Replacements in an antibody Fv modelled against a DUF4248 protein

The target was a DUF4248 domain-containing protein from Bacteroidaceae, and the sequence used may represent one domain of it. The site combined helical and loop residues, including the end of the chain.

Target sequence: MIVDEEKFVIKAYLKADLARLYSPNLPAGYAMCKLRSWIRRNKELHAHMYEGGEGKGDHSYTRRQVRLIFEYLGEP

Starting Fv: VH: QVQLQQPGAELVKPGASVKLSCKASGYTFTYYFINWVKQRPGQGLEWIGNIKPIPLYTNYNEKFKRKATLTVDTSSSTAYMQLSSLTSDDSAVYYCVRLSLSKPGSIYWGQGTLVTVSA VL: DIVMTQAAPSVSVTPGESVSISCRSSKSVLSESLGNSLYWFLQRPGQSPQLLIYRISNRFSGVPDRFSGSGSGTAFTLRISRVEAEDVGVYYCLQNYFQRFTFGAGTKLELK

Modelled complex:
């Protein structure tokens, strides 16, 4: 059953960890910069990223933010 | 239904290049990485690298970094792998493979393209 | 990179009996972020690899229950009970930790 697997991957992540999933060959700092750039270039995604009251300086993306990232950028 | 369509065979000469195609259907092409895998006759499987169409990003196995170049054409939902400076060691079946992180049983292999490097 | 080792290049089994195929990884394939990324495939002669087991122990749809996977950490086993002629082929373990596929060298199943 594949449907329930979403709960295990759509969750909060440290920003560095999620970034390294998308860019596994880059150091965490470069990977985070690249993911942040991809988010900013997608205007619709960027517009929704902080609607839940999340801080731009937070170390983690919330589950809500991660769902948006996967929806707009596809899976890592 | 997810499908990855590959041509069956390519016959090429040493020193030349070949561009292998993998046409995807049955899913949102831009959502997933496409992986490429090499298998020489009677031998095991080697990962070459992968490519995500959007955002465009590639990861390579260091062994293949100077041999393979991965590209995509999003308008035709097709992934490509170019192999350069072909030698007999490049004679192999090459597969494209799509895997889903959120649906781990959702892994699909193309039929493979047999590349034969022969003078 | 994580090295996947299948120590046995081949196994022979009498039809109707059981066999186990082992795979070891050089590092744990359990990710707190990604979960388990250990797969088993069968490649029959002349065919693409086909999925048998995902996430260590989950049978893919349509795979008979005589196939089972187990293991944890760095040691994994595929068990095939009541082996049939159509089970002949090469069995590979695969891990996909951080989007980098690493395969075992394969274990060929032969009938006695």

Numbering runs sequentially along each chain; residues marked heavy or light belong to the antibody, and all others to the target. All structures and binding changes were computed from a model of the interface, not measured. Each trial modified the template, meaning the best design up to that point.

The first trial, light Phe98Leu, sharply reduced predicted binding. The ring in CDR-L3 had rested against Arg20 and Leu21, and the variant could not be placed reliably on the target. Leucine is also hydrophobic, but it may have lacked the breadth to cover both residues.

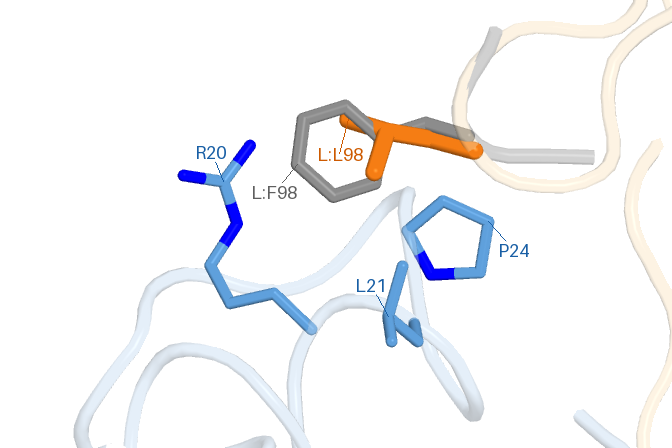
Light Phe98Leu overlaid on the template's pose near Arg20, Leu21 and Pro24, with the old side chain gray, the new one orange and target residues blue. Dashes in these pictures mark polar contacts in a single prediction; the text counts only contacts that most of the models share.

Heavy Ser102Pro gave a large predicted loss. This CDR-H3 serine had hydrogen-bonded to Glu75 through both backbone and side chain. Proline has neither a backbone NH nor a hydroxyl, which probably explains why no dependable pose emerged.

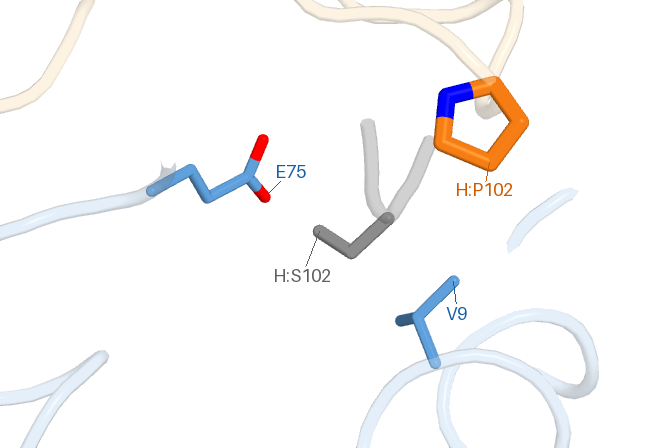
Heavy Ser102Pro overlaid on the template's pose near Val9 and Glu75.

Heavy Tyr31Lys + heavy Ser100Asp was predicted to bind much worse, with an uncertain pose. Heavy Tyr31 had touched Gly74 and shared a backbone hydrogen bond with Glu75, to which heavy Ser100 also bonded. An aspartate beside that glutamate could be repelled, although the effects of the two replacements were not separated.

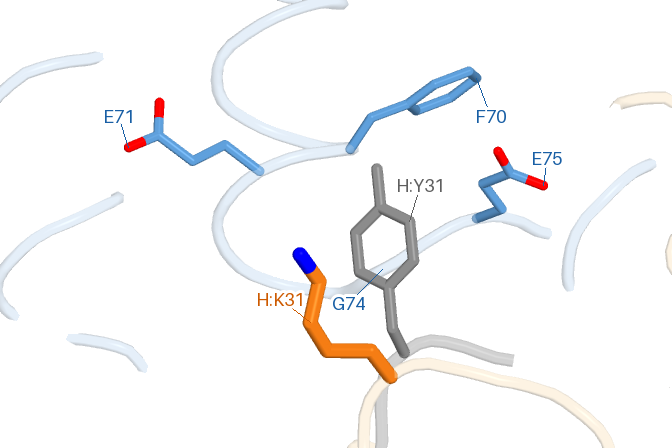
Heavy Tyr31Lys overlaid on the template's pose near Phe70, Glu71, Gly74 and Glu75.

Light Ser33Arg was predicted to destabilize the complex severely. The CDR-L1 serine had lain against Tyr13, with backbone hydrogen bonds to Lys11 and Tyr13. The variant found no settled position, perhaps because so close an approach left little room for a long, positive side chain near Lys11.

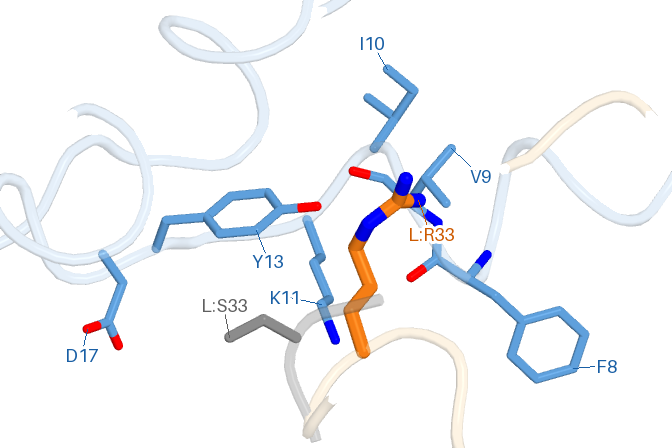
Light Ser33Arg overlaid on the template's pose near Val9, Lys11, Tyr13 and Asp17.

With heavy Pro55Phe + heavy Ser106Leu, predicted binding was greatly reduced and the pose became unreliable. The CDR-H2 proline had nestled against Trp38 and Leu73, while the serine had no lasting target contact. Phenylalanine may have crowded that patch, or leucine may have disturbed CDR-H3 indirectly.

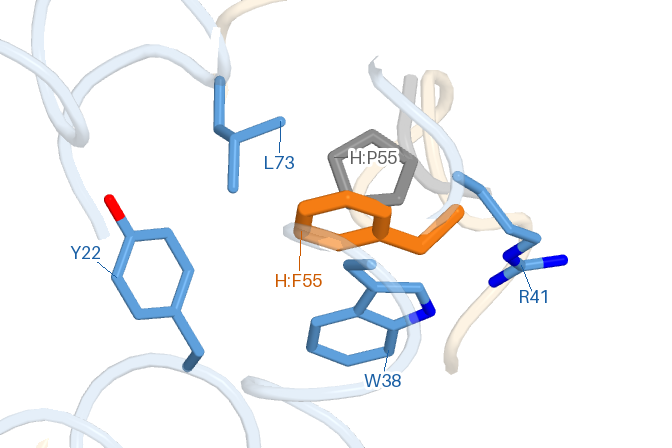
Heavy Pro55Phe with Tyr22, Trp38, Arg41 and Leu73.

Heavy Tyr31Met improved predicted binding and became the template. Methionine kept both the contact with Gly74 and the backbone hydrogen bond to Glu75. The ring was evidently dispensable at this CDR-H1 position, but the unchanged contacts did not explain the gain.

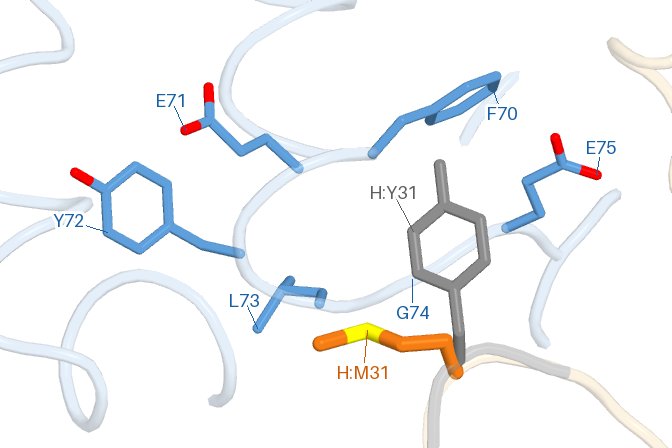
Heavy Tyr31Met with Phe70, Leu73, Gly74 and Glu75.

The next trial, heavy Tyr32His, was predicted to bind worse and was dropped. Histidine still leaned on Glu75, as tyrosine had, and light Arg100 gained a hydrogen bond to the Pro24 backbone. The smaller ring may have covered the glutamate less well, though the contacts showed no clear cause.

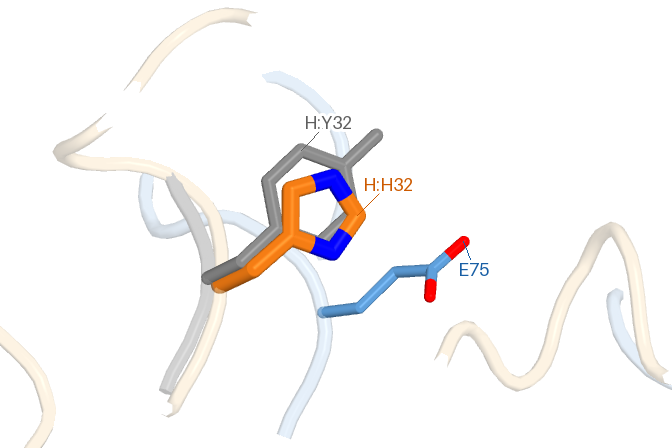
Heavy Tyr32His with Glu75.

A large predicted loss followed light Leu34Glu. The CDR-L1 leucine had made a hydrophobic contact with Leu21, and the variant had no trustworthy placement. Pressing a carboxylate against a nonpolar side chain would probably cost it water without supplying a partner.

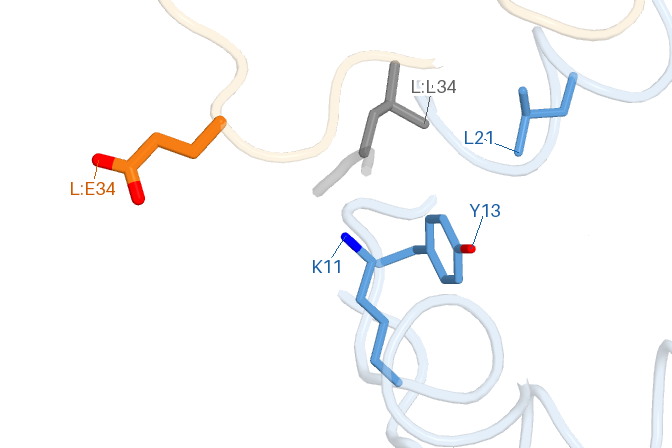
Light Leu34Glu overlaid on the template's pose near Lys11, Tyr13 and Leu21.

Heavy Ser102Thr was predicted to stabilize the complex and was carried forward. Threonine preserved the serine's hydrogen bonds to Glu75 and added close contact with Val9, Ile10, Phe70 and Glu75 itself. Unlike proline, it retained the NH and hydroxyl, while its extra methyl group apparently filled nonpolar space beside them.

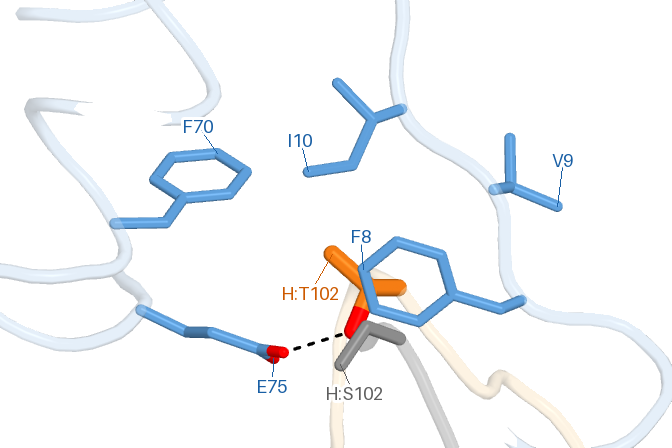
Heavy Ser102Thr with Val9, Ile10, Phe70 and Glu75.

Heavy Asn59Leu + light Leu34Ala reduced predicted binding steeply and left the pose in doubt. In the template, the asparagine had bonded to the Tyr22 backbone and touched Pro24, while the light-chain leucine met Tyr13 and Leu21. One replacement removed a hydrogen-bonding amide and the other removed hydrophobic bulk, so either could have been responsible.

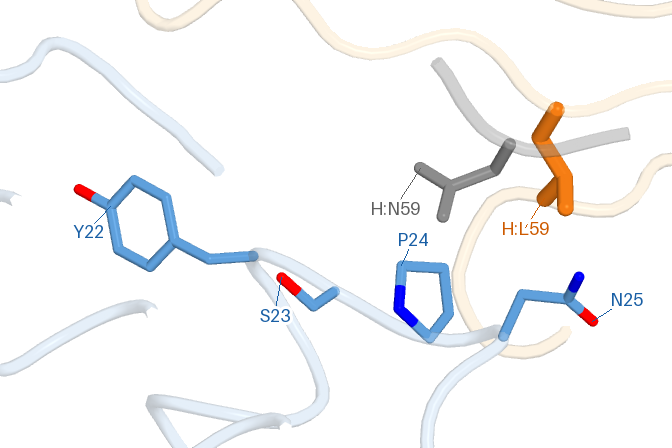
Heavy Asn59Leu with Tyr22, Ser23, Pro24 and Asn25.

Heavy Phe33Tyr was predicted to bind far worse. The CDR-H1 phenylalanine had sat against Tyr22 and Pro76, and adding just a hydroxyl left the model without a convincing arrangement. The spot may have been too snug or too nonpolar for that group.

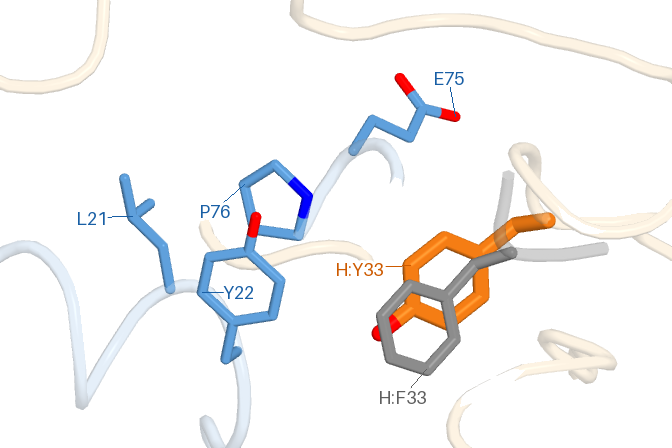
Heavy Phe33Tyr with Leu21, Tyr22, Glu75 and Pro76.

Light Arg100Phe produced a large predicted loss. The ring touched Pro24 and Asn25 but could not reproduce the CDR-L3 arginine's hydrogen bond to Asn25. New bonds formed from heavy Asn59 to Asn25 and from light Tyr97 to Arg20. However, heavy Tyr60 lost its backbone bond to Asn25, and light Ser33 and light Phe98 both lost hold of Asp17, suggesting a wider shift that the new bonds did not offset.

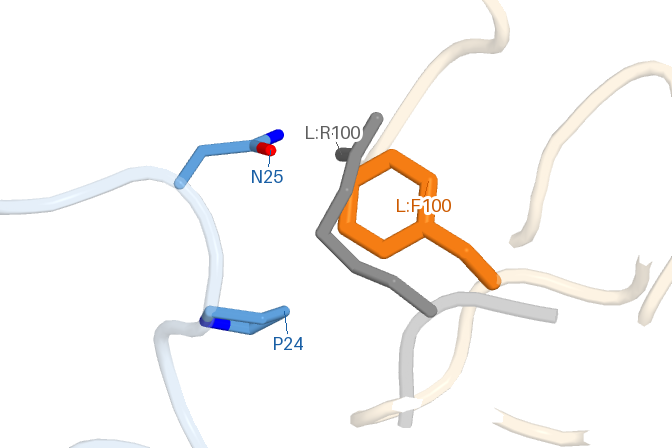
Light Arg100Phe with Pro24 and Asn25.

Heavy Leu101Phe gave a predicted gain and joined the template. The CDR-H3 leucine had touched Pro76 and made a backbone hydrogen bond to Glu75. Phenylalanine kept both and also reached Val9, Tyr13, Leu21 and Phe70. Filling this hydrophobic pocket seemed to outweigh the loss of the backbone bond between light Glu32 and Lys11.

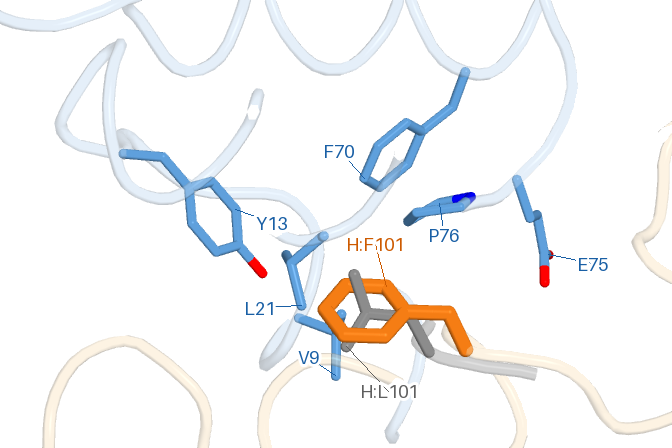
Heavy Leu101Phe with Val9, Tyr13, Leu21, Phe70, Glu75 and Pro76.

Predicted binding was improved by heavy Tyr57Ile + light Tyr54Asn, and both replacements were kept. The CDR-H2 tyrosine had contacted Ser23, Lys34 and Trp38, whereas isoleucine settled against Tyr22 and Trp38. In the light framework, asparagine gave up the tyrosine's contact and hydrogen bond with Glu5, while elsewhere heavy Lys103 came against Glu6. A compact aliphatic group may have suited the aromatic patch, but neither replacement could be credited alone.

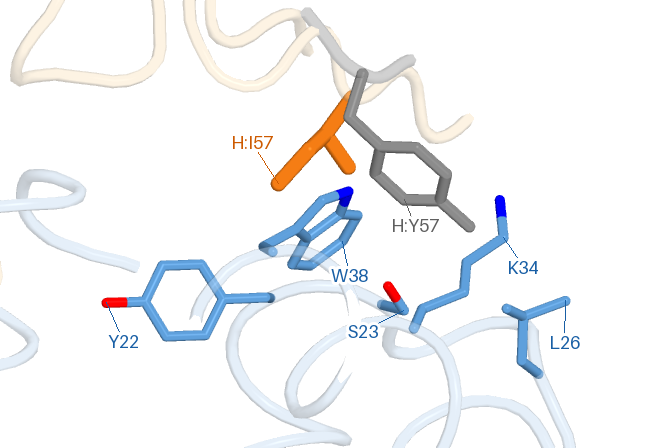
Heavy Tyr57Ile with Tyr22, Ser23, Leu26, Lys34 and Trp38.

Heavy Phe33Ile was predicted to destabilize the complex strongly. Isoleucine still touched Pro76 but no longer reached Tyr22. New contacts of heavy Lys52 with Tyr22, heavy Phe101 with Glu75 and light Gln99 with Pro76 did not compensate. Together with the tyrosine result, this suggested a space closely matched to an unsubstituted phenyl ring.

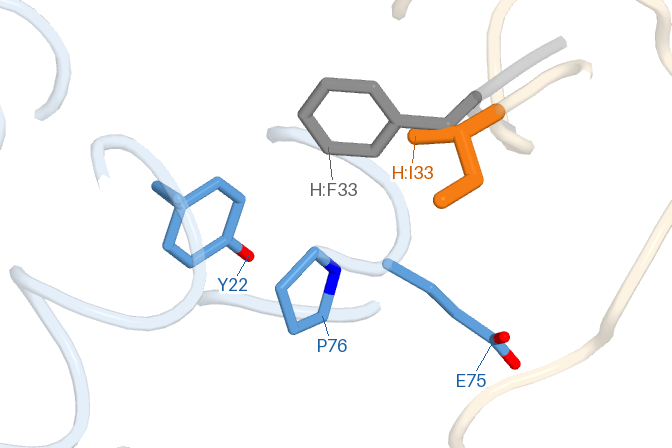
Heavy Phe33Ile with Tyr22, Glu75 and Pro76.

Heavy Lys52Asn greatly reduced predicted binding and gave no reliable pose. The CDR-H2 lysine had lain along Gly74 and donated a hydrogen bond to the Leu73 backbone. Asparagine can also donate, but it was probably too short to reach.

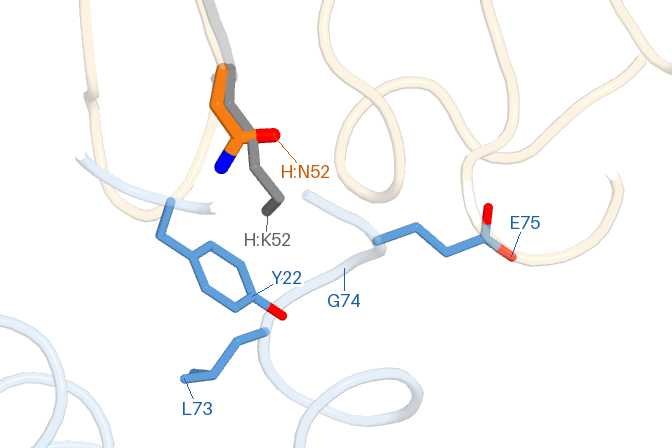
Heavy Lys52Asn with Tyr22, Leu73, Gly74 and Glu75.

The best design overall carried heavy Tyr31Met + heavy Tyr57Ile + heavy Leu101Phe + heavy Ser102Thr + light Tyr54Asn. It was predicted to bind far better than the starting Fv, with a confidently modelled interface.

Final Fv: VH: QVQLQQPGAELVKPGASVKLSCKASGYTFTMYFINWVKQRPGQGLEWIGNIKPIPLITNYNEKFKRKATLTVDTSSSTAYMQLSSLTSDDSAVYYCVRLSFTKPGSIYWGQGTLVTVSA VL: DIVMTQAAPSVSVTPGESVSISCRSSKSVLSESLGNSLYWFLQRPGQSPQLLINRISNRFSGVPDRFSGSGSGTAFTLRISRVEAEDVGVYYCLQNYFQRFTFGAGTKLELK

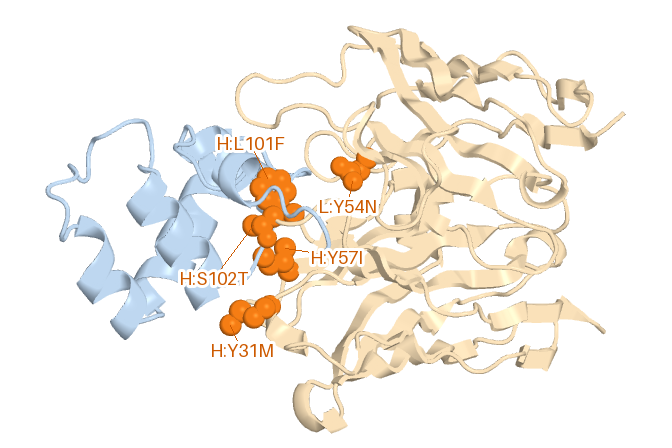
The final complex, with the target pale blue, the binder pale orange and the side chains that differ from the start shown as orange spheres.

For this target, the predictions favored a close grip on the chain end from Leu73 to Pro76. Glu75 was held by the backbones of heavy Met31, Phe101 and Thr102 and by small hydroxyl side chains at heavy 100 and 102, with tyrosine preferred over histidine at heavy 32. A long lysine at heavy 52 reached the Leu73 backbone. The clearest gains came from adding nonpolar bulk while keeping the bonds to Glu75: phenylalanine at heavy 101 and threonine at heavy 102, facing the patch around Val9 and Phe70.

Around that core, the predictions favored phenylalanine at heavy 33 against Tyr22 and Pro76, and phenylalanine at light 98 and leucine at light 34 against Leu21. Light 33 suited a small residue, and light 100 an arginine bonding to Asn25. Heavy Pro55 and Ile57 against Trp38, and heavy Asn59 beside Tyr22, were supported only by paired trials. The changes to avoid were proline at heavy 102, charge against Leu21, bulk at light 33, loss of the hydrogen-bonding reach of heavy Lys52 or light Arg100, and altering the rings at heavy 33 or light 98.